An antibody Fv against a Streptomyces PucR family transcriptional regulator

Target sequence: MSAVDEQAAAPTAPAAEDPIDVGTIEATIAAALRSGTSSMHAGEIVDLERMLRGHIALLLPSARQAAERLWRGGIDWHRRTARLDGIERQTRQGLGDSTFSGLVQVQLLARDCLWLLDEYTMRVAP

Starting Fv: VH: QVQLVQSGAEVKKPGSSVKVSCKASGYDFTSYILHWVRQAPGQGLEWMGWIFPGFGLKQYNEKFKGRVTITADKSTSTAYMELSSLRSEDTAVYYCARGLTTFRYWGQGTTVTVSS VL: DIQMTQSPSSLSASVGDRVTITCKASQNIDDMVAWYQQKPGKAPKSLISSASNLRSGVPSRFSGSGSGTDFTLTISSLQPEDFATYFCQQSLNPLSTFGQGTKVEIK

Structure prediction before any mutation:
Amino acid sequence: MSAVDEQAAAPTAPAAEDPIDVGTIEATIAAALRSGTSSMHAGEIVDLERMLRGHIALLLPSARQAAERLWRGGIDWHRRTARLDGIERQTRQGLGDSTFSGLVQVQLLARDCLWLLDEYTMRVAP
Amino acid sequence: QVQLVQSGAEVKKPGSSVKVSCKASGYDFTSYILHWVRQAPGQGLEWMGWIFPGFGLKQYNEKFKGRVTITADKSTSTAYMELSSLRSEDTAVYYCARGLTTFRYWGQGTTVTVSS
Amino acid sequence: DIQMTQSPSSLSASVGDRVTITCKASQNIDDMVAWYQQKPGKAPKSLISSASNLRSGVPSRFSGSGSGTDFTLTISSLQPEDFATYFCQQSLNPLSTFGQGTKVEIK
């Protein structure tokens, strides 16, 4: 990584751009979306939910930054922004939304994480 | 540069088995899912299963779950698909592909012909 | 299983034509559709993910749209190199399913 001091002027002291561990994120998504996830134990569901929330938190800022490079009058900007707004709203519904079944919550988070990971890999993998 | 290089064409008799290899290079083999997809002559694409070599996870299309075995050898960065009890309708080109749900990298394909 | 039904199964068009290929999912898959191009004797190539996200290096004459169950791939001005078979694919989960394919032939 060639970290440049110019990026250190951000108002929040953001971490240097860390490599995204795509393999770990794919593993979490694949586990959450396998057919037969209805046989998961409660501990697995809690662990997956925690990991998925962490992955989304990691991916979301770069997806927002990429969306800001689009033309704001275009369909792509509106679709991406709407999707990102929805993902952010869903991830803020943590333990306060305990009426969701754990499995349903894990599947929703996994779909959001999948979308974010696809967006990320489209940008950084030629 | 990501590459997936598959083993050569095979001609098999009904009732036998075939094992197709897919050697990966240009990336960390253990960190990405590989899929197997086949295509019968003049037909569409049919998903067979996936393997995640680094995490020991795999899943098969129920259509093939009695006959397909997908494995990986991390030391050689090579995935394998074995299809048993071959029938004439298994004649197809077999592809490996890398991606979670959208397949961005594909092997060149391995033609398997099943005939008496 | 999520079924993907493409139409038409084949079409003939001239260079410069606008070509539209449709794909219908058997259930709501949000925007999770990928599109592939396959030329004879070659492996498929991904063109579009998440219904409308064009892969880097794919010409801008290709575009995708749709949400829910109905999806469209459009080639705004067909070129000779666009002769190929096109497949849609649900990308909602790794249990991948593909449409039957649409063969585009040049008149």

The site was largely helical. The heavy chain covered the stretch from Val22 to Ser35, the light chain reached Arg80 and Arg83, and both met the helix bearing Leu114 and Asp118. Antibody residues carry H: or L: and are numbered sequentially along each chain; unprefixed residues belong to the target. All structures and binding effects were computed, not measured.

1. H:p.Lys58Trp and L:p.Asn53Tyr replaced a lysine that grazed Arg34 and an asparagine hydrogen-bonded to Arg80. The mutant looked, in prediction, neither better nor worse than the starting design, which was kept. H:Trp58 stayed peripheral, while L:Tyr53 rested against Met122, suggesting that the Arg80 bond was replaceable.

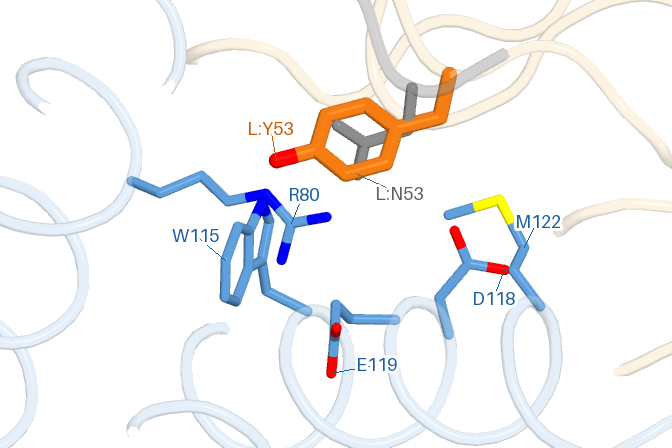
L:p.Asn53Tyr near Arg80 and Met122, with the old side chain gray, the new one orange and target residues blue. Throughout, dashed lines are the polar contacts of just the one model drawn; the text follows the consensus of the predictions, so the two can differ.

2. L:p.Asp31Arg and L:p.Leu95Arg removed an aspartate that formed a salt bridge with Arg83 and a hydrogen bond with Trp115, and a leucine without lasting target contact. The mutant was predicted to bind far worse than the starting design and was dropped. It could not be placed reliably on the target. Repulsion between L:Arg31 and Arg83 was a plausible cause, though L:Arg95 may have contributed.

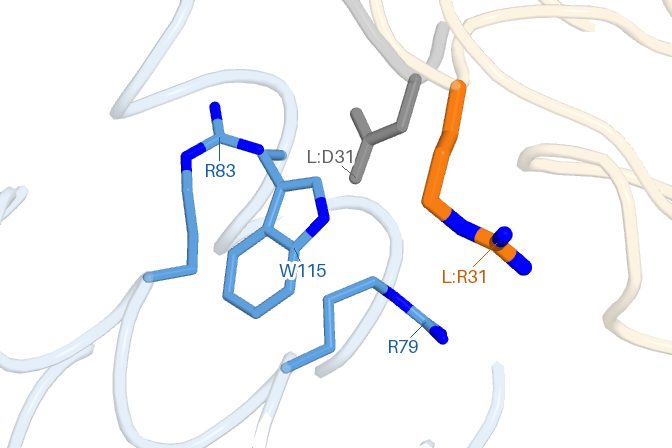
L:p.Asp31Arg with Arg79, Arg83 and Trp115.

3. H:p.Phe52Met and L:p.Leu92Ile altered residues lying, respectively, against Gly23, Glu26 and Ala27, and against Arg111. Relative to the starting design, they strengthened the predicted association, and both were carried forward. H:Met52 retained Glu26 and Ala27, L:Ile92 retained Arg111, and H:Arg104 gained a salt bridge with Asp118. The mutated residues' own contacts did not explain the gain, and neither could be credited alone.

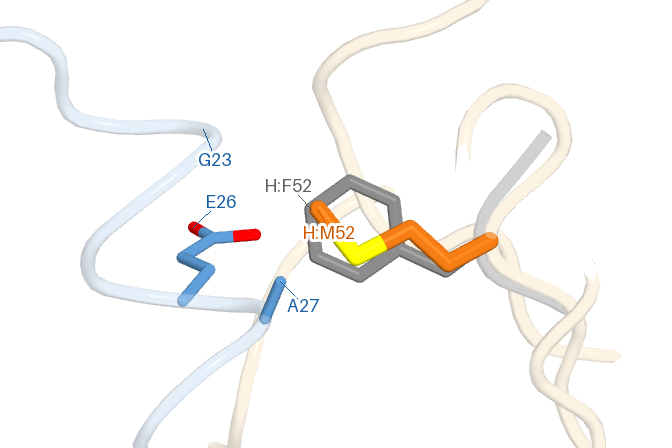
H:p.Phe52Met with Gly23, Glu26 and Ala27.

4. H:p.Lys58Thr shortened the side chain that skirted Arg34. The computed outcome was no real change from the best design so far, which stood. Threonine was as marginal as lysine and tryptophan had been, implying that this side chain contributed little.

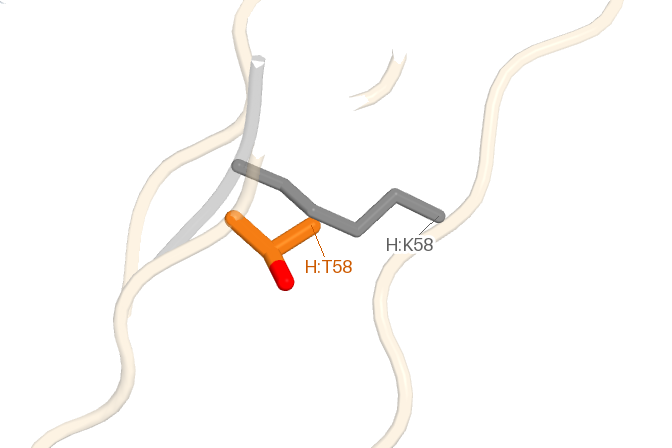
H:p.Lys58Thr, with no target residue near enough to draw.

5. H:p.Tyr32His replaced a CDR-H1 ring resting on Val22 and Glu26. The mutant looked like a better binder in the model and became the best design so far. Histidine kept the Val22 contact and added a hydrogen bond to Glu26. Its compact ring probably placed a donor within reach of the carboxylate, where tyrosine had offered only packing.

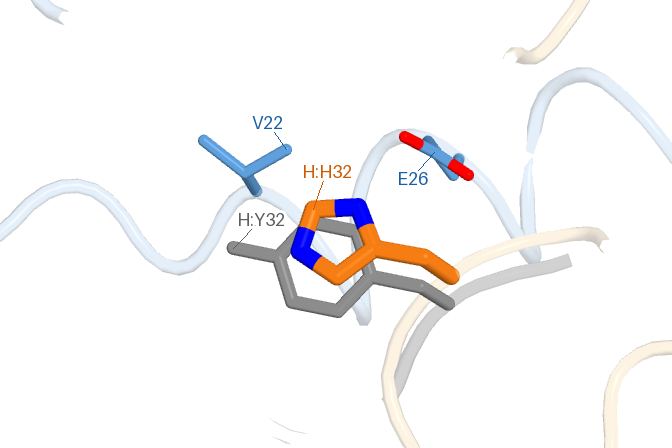
H:p.Tyr32His with Val22 and Glu26.

6. H:p.Thr102Asn and L:p.Leu54Phe changed residues that only brushed Asp118 and Met122, respectively. The mutant was expected to bind about as well as the best design so far and was not adopted. Both new side chains remained at the fringe, apparently too distant to matter.

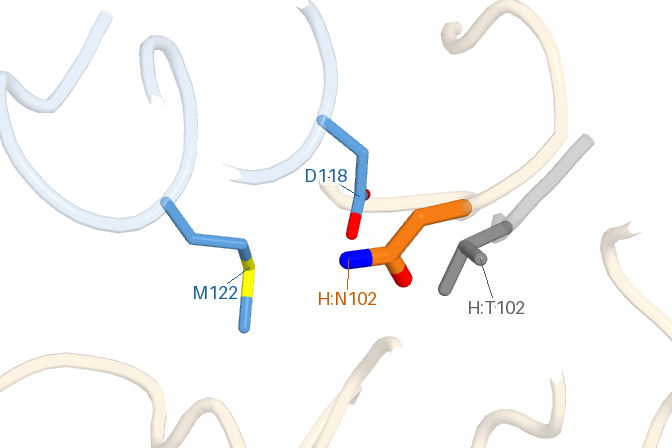
H:p.Thr102Asn with Asp118 and Met122.

7. H:p.Met52Phe restored the original ring where methionine lay against Gly23, Glu26 and Ala27, and L:p.Pro94Leu replaced a proline touching Leu33. Relative to the best design so far, the pair strengthened the modelled association, and both were retained. H:Phe52 reached Ala30, L:Leu94 spanned Leu33 and Leu114, and the H:Lys58 backbone bonded to that of Ser35. Fuller burial of nonpolar surface probably outweighed the loss of the L:Ser49 and L:Ser50 bonds to Asp118, although the mutations were not separated.

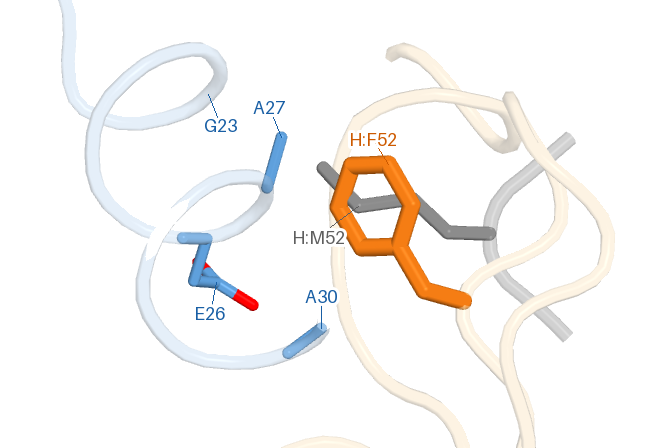
H:p.Met52Phe with Glu26, Ala27 and Ala30.

8. H:p.Thr101Ile replaced a CDR-H3 residue that touched Leu114 and hydrogen-bonded to Asp118. The predicted outcome was no real change, so threonine stayed. Isoleucine added contact with Trp115, while its backbone and neighboring H:Thr102 bonded to Asp118, perhaps compensating for the missing hydroxyl.

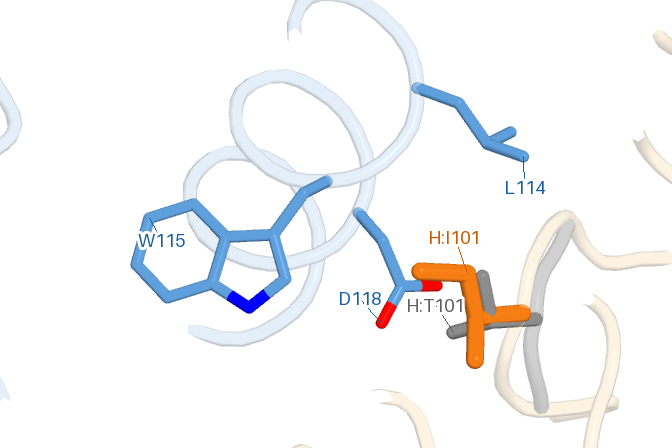
H:p.Thr101Ile with Leu114, Trp115 and Asp118.

9. L:p.Asp31Trp and L:p.Leu94Ile changed the partner of Arg83 and Trp115 and the leucine spanning Leu33 and Leu114. The mutant looked like a worse binder in prediction than the best design so far and was discarded. L:Trp31 lay against Arg83, Leu114 and Trp115 without the salt bridge or hydrogen bond, and L:Ile94 no longer reached Leu114. Either loss could have been responsible.

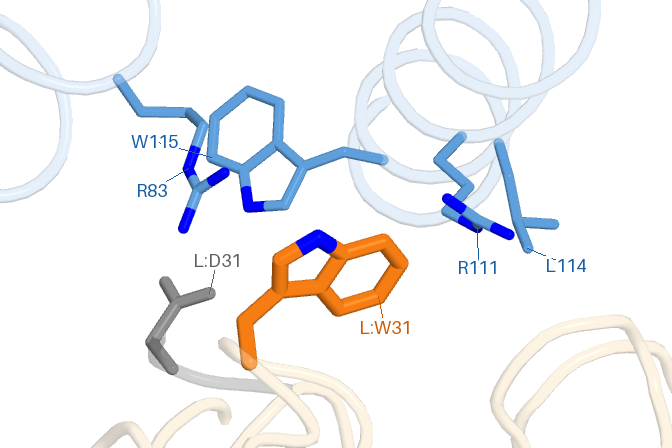
L:p.Asp31Trp with Arg83, Leu114 and Trp115.

10. H:p.Arg104Trp and L:p.Asn93Gln replaced an arginine bonded to the Ala125 backbone and an asparagine that touched Leu33 and Gln107 and bonded to Arg111. The mutant was predicted to be a far worse binder than the best design so far and was set aside. H:Trp104 settled against Asp118, Thr121 and Met122, while L:Gln93 made no persistent contact. The added packing seemingly could not replace the well-placed hydrogen bonds, but the cost of each mutation was unresolved.

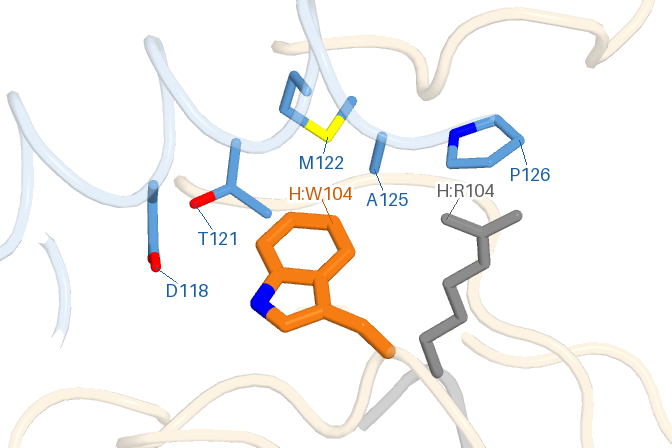
H:p.Arg104Trp with Asp118, Thr121, Met122 and Ala125.

11. H:p.Arg104Lys and L:p.Leu94Tyr again changed the donor to Ala125 and the residue between Leu33 and Leu114. Relative to the best design so far, they greatly weakened the computed association, and neither was kept. H:Lys104 merely skimmed Ala125 and Pro126, so charge alone did not preserve the bond. L:Tyr94 additionally reached Ile29 and Ala30, but H:Trp50 lost Leu33 and H:Lys58 lost its backbone pairing with Ser35. Crowding by tyrosine, the missing guanidinium, or both may have been to blame.

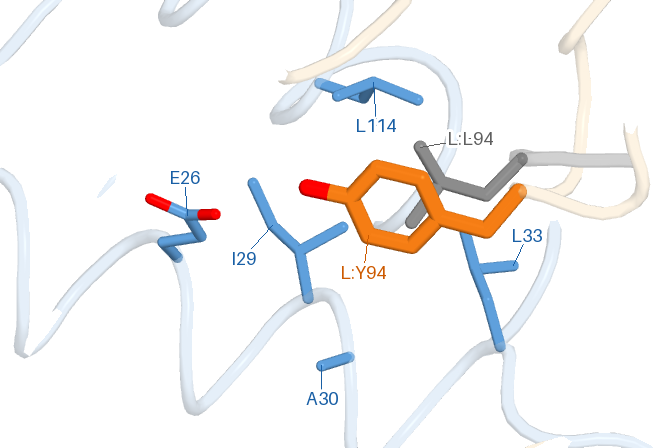
L:p.Leu94Tyr with Ile29, Ala30, Leu33 and Leu114.

12. H:p.Ile33His and L:p.Asn53Arg replaced an isoleucine that touched Ala30 and bonded through its backbone to Glu26, and the asparagine bonded to Arg80. The predicted outcome was a large loss of binding, and the best design so far remained. H:His33 added a bond to Glu26 but gave up Ala30, while L:Arg53 touched Glu119 and brought positive charge close to Arg80. Lost nonpolar packing and repulsion were both plausible causes.

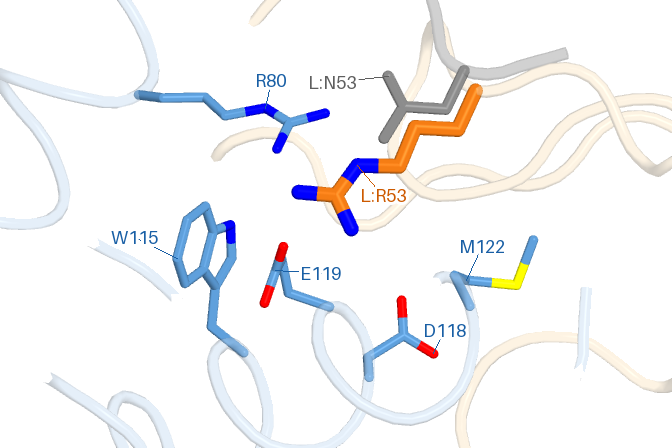
L:p.Asn53Arg with Arg80 and Glu119.

13. L:p.Ser50His enlarged a residue that now scarcely reached Asp118. The mutant looked neither better nor worse in the model than the best design so far and was not retained. Histidine touched Trp115 and Met122 and hydrogen-bonded to Asp118 and Glu119. The cost of stripping water from these carboxylates may have cancelled the benefit.

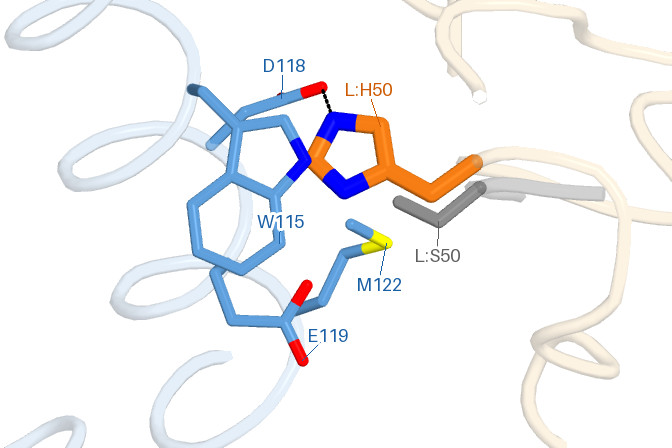
L:p.Ser50His with Trp115, Asp118, Glu119 and Met122.

14. H:p.Ile33Asp placed a carboxylate at the position adjoining Glu26 and Ala30. The mutant was expected to bind far worse than the best design so far and was abandoned. H:Asp33 formed a salt bridge with Arg34, but the binding pose moved, the backbone bond to Glu26 disappeared, and H:Trp50 lost Ala30 and Leu33. As with histidine, a polar group seemed ill suited here, and Glu26 may also have repelled it.

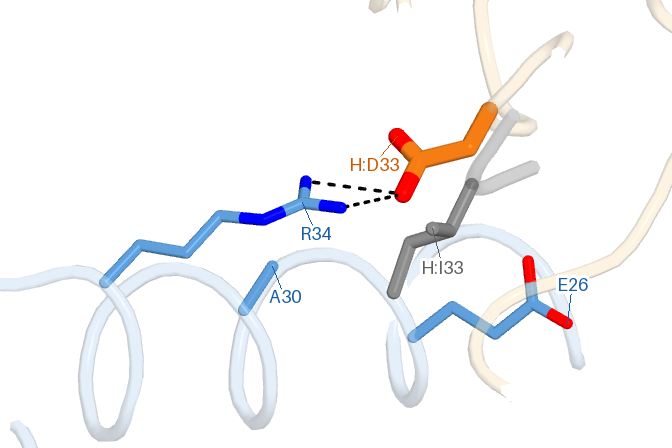
H:p.Ile33Asp with Glu26, Ala30 and Arg34.

15. H:p.Phe52Leu replaced the ring covering Glu26, Ala27 and Ala30. Relative to the best design so far, it left the predicted association essentially unaltered, and phenylalanine stayed. Leucine kept Glu26 and Ala27 though not Ala30, suggesting that nonpolar cover mattered more than aromaticity.

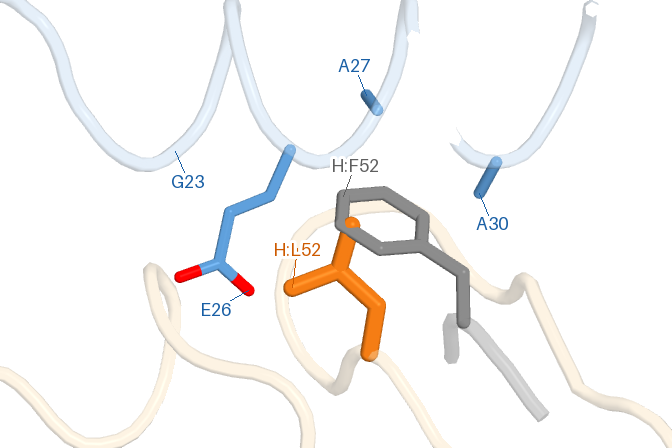
H:p.Phe52Leu with Glu26, Ala27 and Ala30.

The best design overall was mutant 7, which differed from the start by H:p.Tyr32His, L:p.Leu92Ile and L:p.Pro94Leu. It had a confidently modelled interface and was predicted to bind far better than the starting Fv.

Final Fv: VH: QVQLVQSGAEVKKPGSSVKVSCKASGYDFTSHILHWVRQAPGQGLEWMGWIFPGFGLKQYNEKFKGRVTITADKSTSTAYMELSSLRSEDTAVYYCARGLTTFRYWGQGTTVTVSS VL: DIQMTQSPSSLSASVGDRVTITCKASQNIDDMVAWYQQKPGKAPKSLISSASNLRSGVPSRFSGSGSGTDFTLTISSLQPEDFATYFCQQSINLLSTFGQGTKVEIK

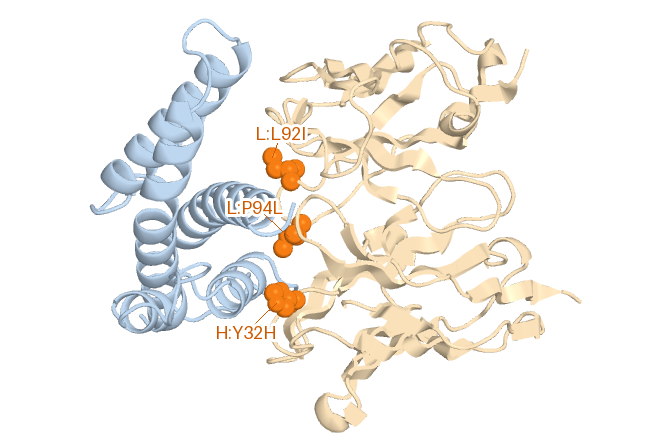
The final complex, with the target pale blue, the binder pale orange and side chains differing from the start as orange spheres.

The predictions favored nonpolar cover for Ala27, Ala30, Leu33 and Leu114: isoleucine at H:33, phenylalanine or leucine at H:52, and leucine at L:94, supported by the unvaried H:Trp50 and H:Leu100. Around this core they favored matched polar partners: histidine at H:32 for Glu26, aspartate at L:31 for Arg83, asparagine at L:93 for Arg111, and arginine at H:104 for the Ala125 backbone. Among these preferences, only those at H:32, H:33 and H:52 rested on single mutations.

They disfavored polar side chains at H:33, especially aspartate, and, less certainly, positive charge facing Arg80 or Arg83 and tyrosine or isoleucine at L:94. Changes at H:58, H:101, H:102, L:50 and L:54 made little predicted difference, and extra contacts alone did not reliably improve predicted binding.